Student: The target is a surface-adhesin protein E-like domain-containing protein from Betaproteobacteria: MPTNAPNVVYAIDFDSLERQGDVVRFRDKLTYRVPDRTDSASGRLIKEKHMRRVMQCDRHMQGLLSGALYSDDGHMIEQVSFNAEQLVMSAIPAGSLAEFELNLVCSQPAKATPSANSAQP

The starting nanobody, numbered sequentially along its chain, is: EVQLQASGGGLVQAGGSLRLSCAASGSNVRIGHAAWYRQSPGKERELVAKSVNGIKTYADSVKGRFTISNDAAKNTVDLQMNSLKPEDTAVYYCNALLVWREGGYVFMQDVWGQGTQVTVSS

Tutor: None of these binders has been made or tested; structures and binding effects alike are predictions.

Student: How does a binder with Y105S and V111L compare with the starting design, our baseline?

Tutor: It is predicted to bind far more weakly, so the baseline stays. In the binder's CDR3 loop, Y105 lies across the target's A11, I12, D13 and K29, whereas serine only grazes I12 and D13. L111 gains contact with target P6. Losing the broad ring probably hurts, though the replacements aren't separated here.

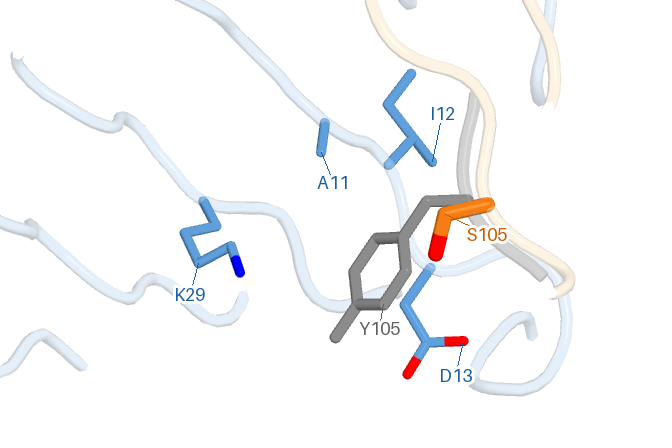
Y105S beside target A11, I12, D13 and K29, with the old side chain gray, the new one orange and target residues blue. Dashes in these pictures mark polar contacts in a single prediction; the text follows the consensus of the predictions, so the two can differ.

Student: Does the mutant with M108I and D110E bind less well than the baseline?

Tutor: No, it is predicted to bind better, and both replacements carry forward. In CDR3, I108 keeps the backbone hydrogen bond to target Y10 and still meets F100 and L104, but gives up methionine's packing against Y10, I12 and E101. The longer E110 rests against target P6, which aspartate only brushes. A stiffer hydrophobic side chain or the extra reach could explain the gain.

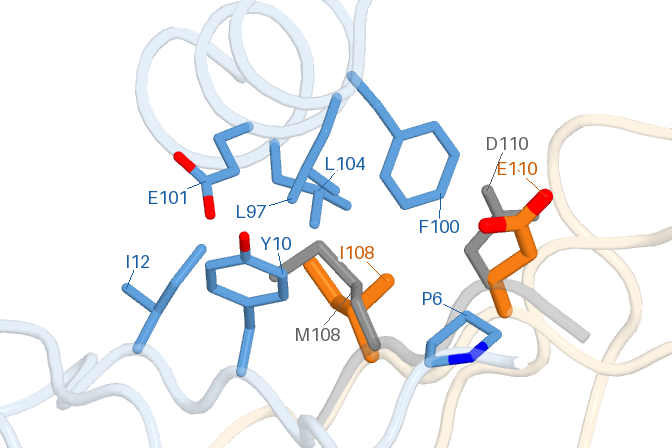
M108I and D110E with target P6, Y10, F100 and L104.

Student: What would you anticipate from G104I?

Tutor: Essentially no change in predicted binding, so glycine stays. This CDR3 position bonds to the backbone of target F14 either way. Isoleucine adds contact with the target's D13 and D15, but a hydrocarbon presumably has little to offer these acidic residues.

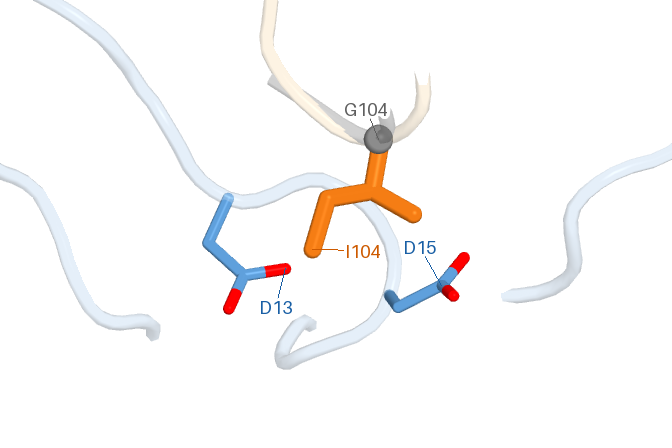
G104I next to target D13 and D15.

Student: Describe the mutant with N53G and I108L.

Tutor: Its modelled binding is weaker than the baseline's, so neither is kept. Glycine removes the hydrogen bonds from N53, in CDR2, to the target's helix residues E99 and N103. L108 trades target L104 for Y10 and I12, while the binder's W100 and F107 lose their hold on target V9. Any of these losses could matter.

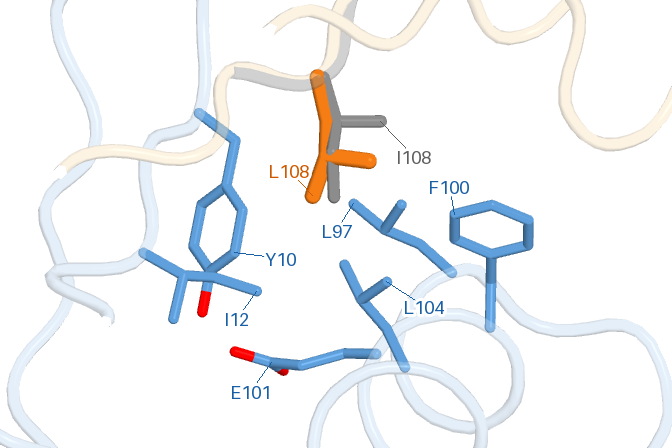
I108L among target Y10, I12, F100 and L104.

Student: Does R30K weaken binding?

Tutor: No, it is expected to bind just as well, and the baseline stands. R30, in CDR1, only skims the target's F100 and L104, and lysine makes no lasting contact. There seems little to lose in this swap of positive charges.

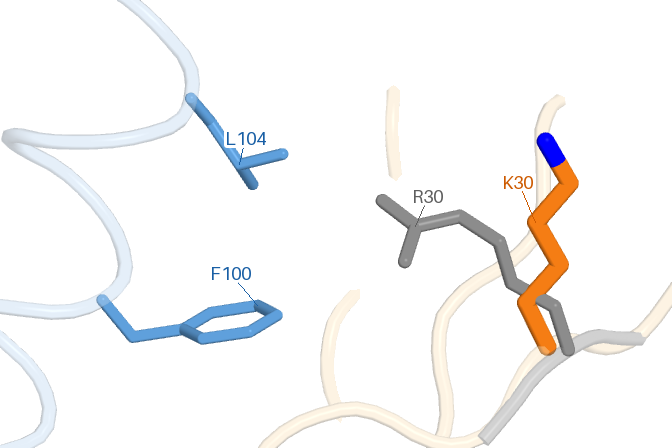
R30K near target F100 and L104.

Student: What would you expect from V52N with I108L?

Tutor: A predicted decline, so we keep the baseline. In CDR2, N52 is as loosely placed by target G95 and E99 as valine is. L108 picks up target Y10, L97 and E101 but again leaves L104. The binder's H33 also loses target F100, and N53 its bond to N103. Leucine's shape may fit less well, though it never appears alone.

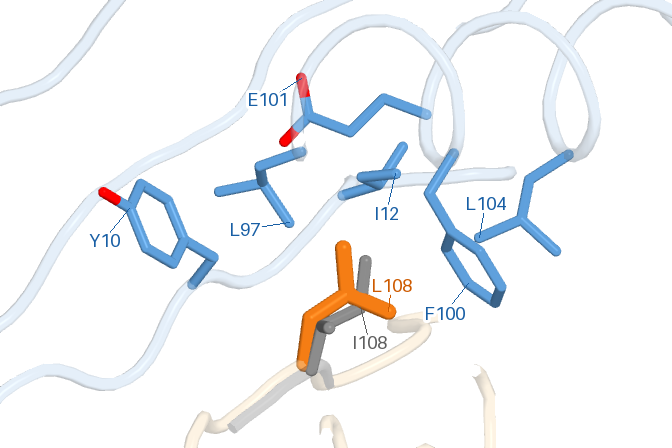
I108L with target Y10, L97, F100, E101 and L104.

Student: How does Y105N alone compare with the baseline?

Tutor: It is computed to bind more weakly and is dropped. Asparagine only brushes the target's A11, I12 and D13, and misses K29. This isolates the tyrosine's contribution: its flat ring probably covers the target's strand surface in a way a small polar group cannot.

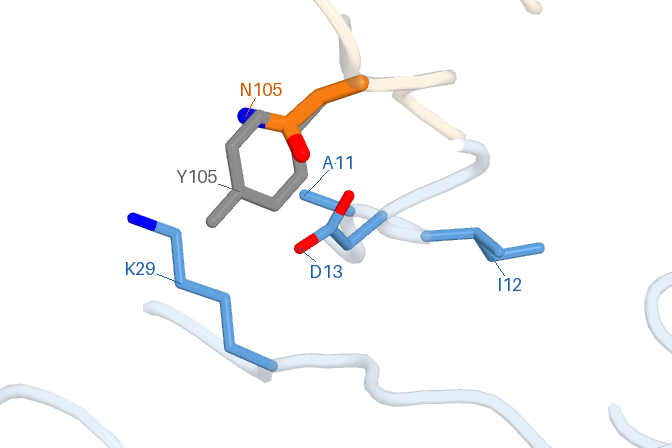
Y105N beside target A11, I12, D13 and K29.

Student: Does the mutant with V106T and E110L bind less well?

Tutor: Yes, far less well in the prediction, so neither carries forward. T106, in CDR3, retains valine's backbone bond to target I12 and its contact with F14, but brings a hydroxyl to a hydrophobic spot. L110 slips back from target P6, which the binder's Q109 now meets, and G104 loses its backbone bond to target F14. That suggests a loosened loop, with either replacement a possible cause.

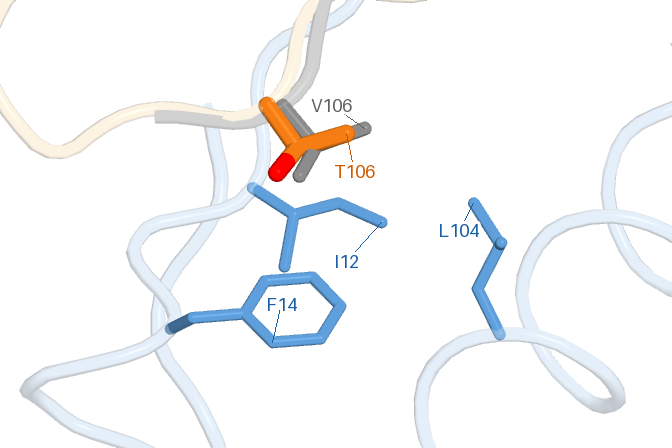
V106T with target I12, F14 and L104.

Student: What outcome would you anticipate for F107V?

Tutor: A decline in computed binding, so phenylalanine stays. Its ring, in CDR3, sits against the target's V9 and A11, while valine hardly reaches them. The binder's W100 loses target V9 too, so F107 may both cover this hydrophobic patch and support its neighbor.

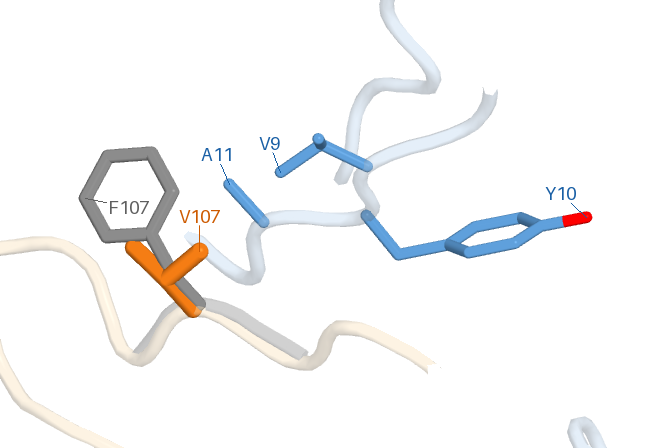
F107V over target V9, Y10 and A11.

Student: Describe how Y105I with F107H binds.

Tutor: More weakly than the baseline, by prediction, and both are set aside. I105 keeps the target's A11 and D13 but loses I12 and K29. H107, smaller and more polar than phenylalanine, only grazes target V9, Y10 and A11. Both cover less of the strand, so the cost may be shared.

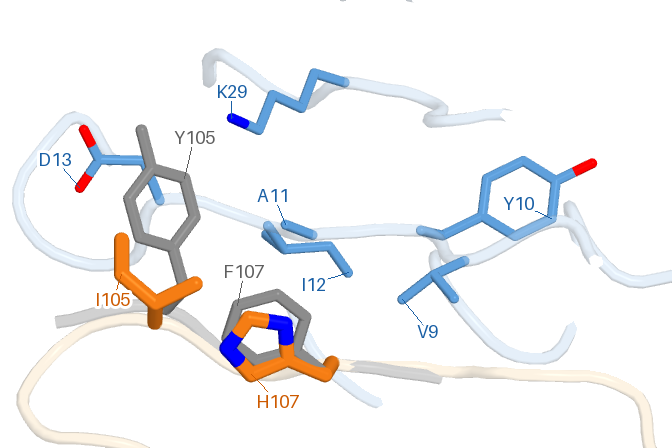
Y105I and F107H along target V9, A11, I12, D13 and K29.

Student: Does combining R30G and F107W weaken binding?

Tutor: Yes, weaker binding is predicted, and the baseline holds. G30 gives up only glancing contacts. W107 still covers target V9 and A11, yet the binder's W100 loses V9. The larger ring may crowd its neighbor, although glycine could also make CDR1 too flexible.

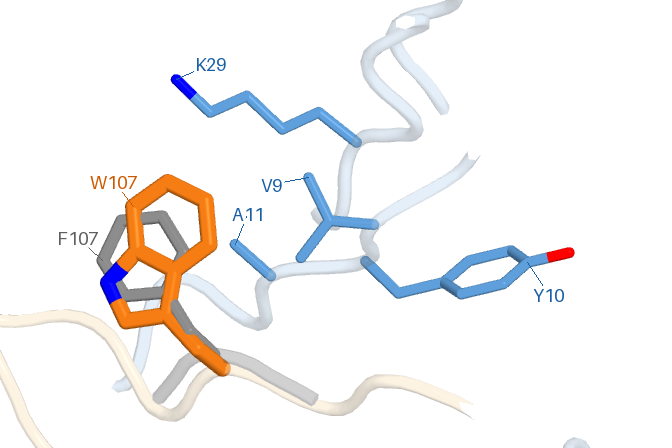
F107W by target V9, Y10, A11 and K29.

Student: What would you expect of H33R with N53D?

Tutor: A predicted decline, so neither is adopted. In CDR1, R33 keeps histidine's contact with target F100, adding hydrogen bonds to the backbone of G95 and S96 and a salt bridge to E99. But D53 loses asparagine's bonds to target E99 and N103. Aspartate lacks the amide's hydrogen donor and puts negative charge near E99, which may outweigh the new contacts.

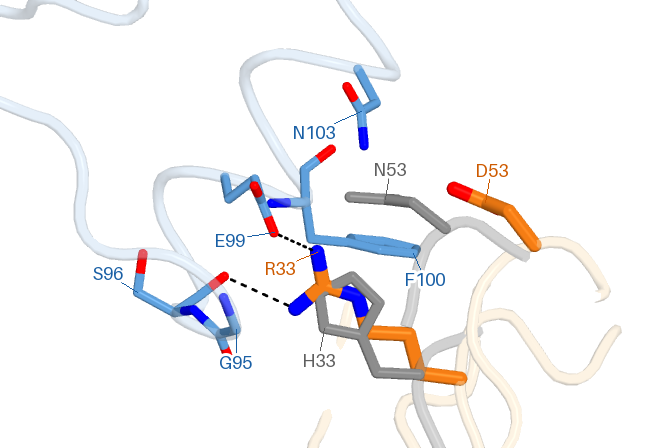
H33R and N53D facing target G95, S96, E99, F100 and N103.

Student: How does Y105V with E110F compare?

Tutor: It is modelled as binding more weakly, leaving the baseline unchanged. Of tyrosine's target partners, V105 holds only A11. F110 contacts target L97 instead of P6, and the binder's I108 gains target I12. The decline fits the other mutants lacking Y105, though F110 may contribute.

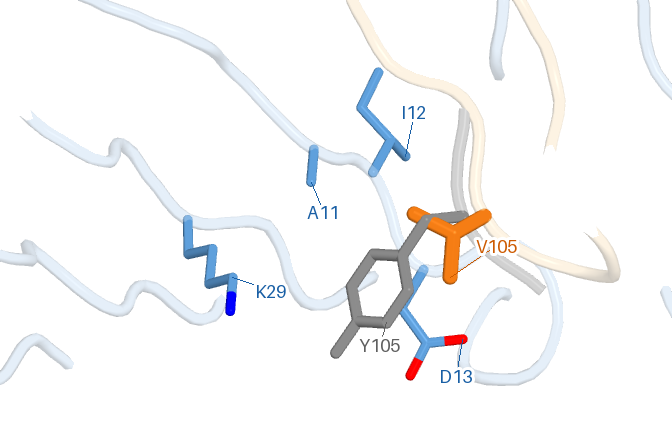
Y105V beside target A11, I12, D13 and K29.

Student: Does the mutant with V52T and G104R bind less well than the baseline?

Tutor: No, it is predicted to bind better and becomes the baseline. T52 settles against target G95, which valine only skims. R104 keeps the backbone bond to target F14, lies along D13 and D15, and forms a salt bridge with D13, though the binder's Y105 loses target I12. Since isoleucine reaches the same aspartates without benefit, charge is a plausible explanation, but T52 may help too.

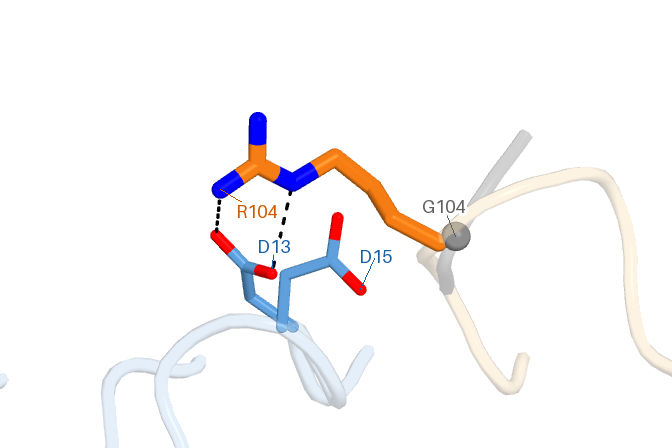
G104R next to target D13 and D15.

Student: What would you anticipate from H33N?

Tutor: A predicted improvement, and it carries forward. In this baseline, histidine touches the target's G95 and F100, while the smaller asparagine keeps only F100. The contacts don't explain the gain.

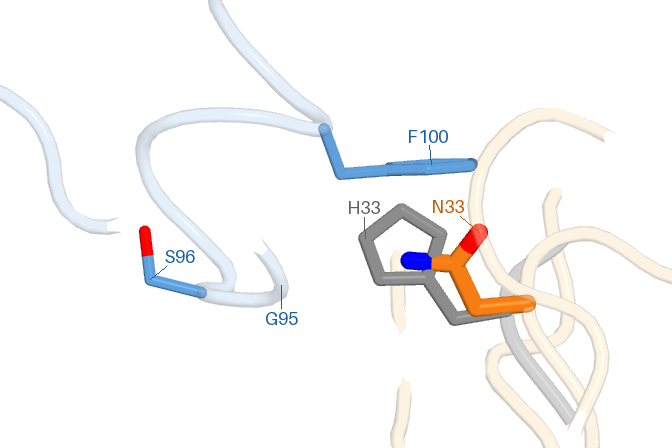
H33N near target G95, S96 and F100.

Student: Describe the mutant with G32M and I108R.

Tutor: It is expected to bind far more weakly than the baseline, so both are discarded. M32, in CDR1, presses against target F100, but the binder's N33 loses that contact, and its W112 loses target P2. R108 leaves target L104 for Y10 and a salt bridge with E101, and the binder's Q109 gains a bond to target P6's backbone. Charge in a largely hydrophobic site may cost more than these repay, or M32 may crowd CDR1.

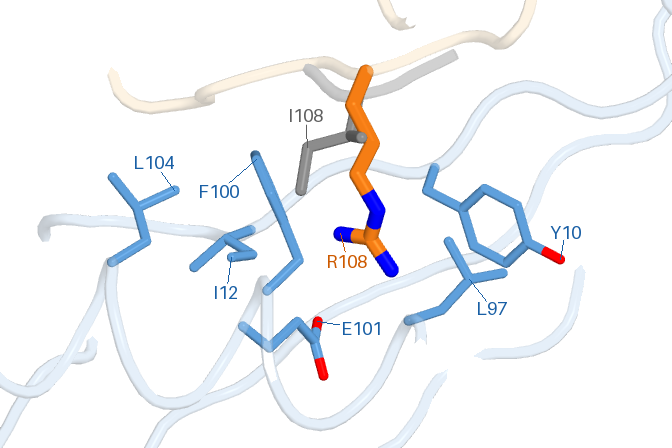
I108R among target Y10, F100, E101 and L104.

Student: Does V106P bind less well?

Tutor: Yes, far less well by prediction, so valine stays. Proline still contacts the target's I12 and F14 and keeps a backbone bond to I12. However, the binder's R104 loses both its salt bridge to target D13 and its backbone bond to F14. Proline's rigid ring and missing backbone NH probably distort the pairing between CDR3 and the target's strand.

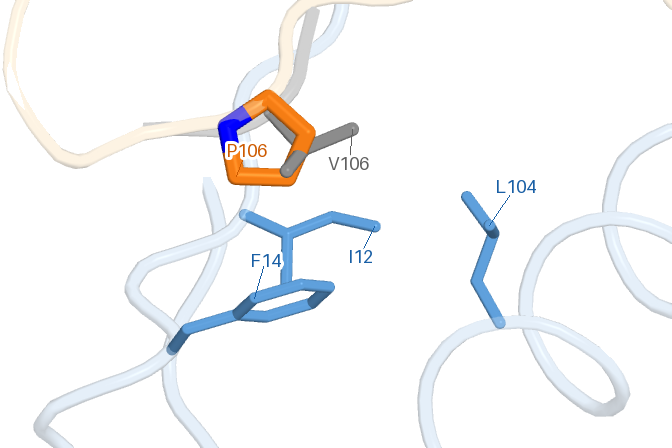
V106P with target I12, F14 and L104.

Student: Which design is best overall?

Tutor: The one with H33N, V52T, G104R, M108I and D110E. It is predicted to bind far better than the start, with a confidently modelled interface: EVQLQASGGGLVQAGGSLRLSCAASGSNVRIGNAAWYRQSPGKERELVAKSTNGIKTYADSVKGRFTISNDAAKNTVDLQMNSLKPEDTAVYYCNALLVWREGRYVFIQEVWGQGTQVTVSS

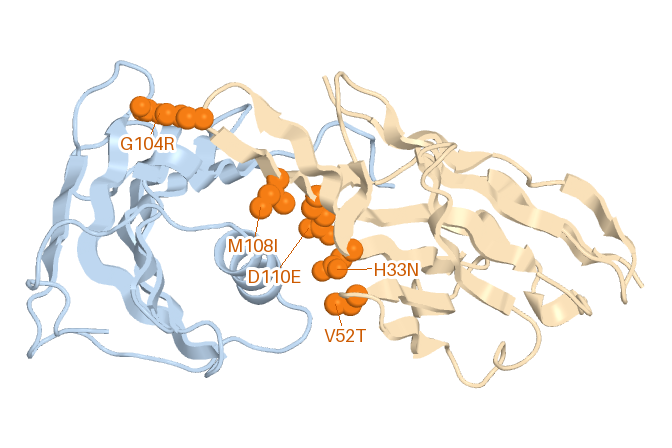
The whole final complex, with the target pale blue, the binder pale orange and side chains that differ from the start as orange spheres.

Student: So what does this target want from a binder?

Tutor: The predictions favor a CDR3 that runs along the target's strand, with binder positions 104, 106 and 108 making backbone bonds to target F14, I12 and Y10. On that frame, they favor tyrosine at 105 over target A11, D13 and K29, phenylalanine at 107 over V9 and A11, valine at 106 against F14, and isoleucine at 108 against F100 and L104. Arginine at 104 appears to suit the acidic target D13, although it arrives together with T52, just as I108 does with E110.

Against the target's helix, they favor a neutral amide at binder position 53, bonding to E99 and N103, and asparagine over histidine at 33, beside F100. They argue against shrinking the aromatics at binder positions 105 and 107 or putting proline at 106. Less certainly, because these come paired with other replacements, they disfavor threonine at 106, tryptophan at 107, leucine or arginine at 108, and glycine or aspartate at 53. An added contact or salt bridge does not by itself promise better predicted binding, especially when neighboring contacts are lost.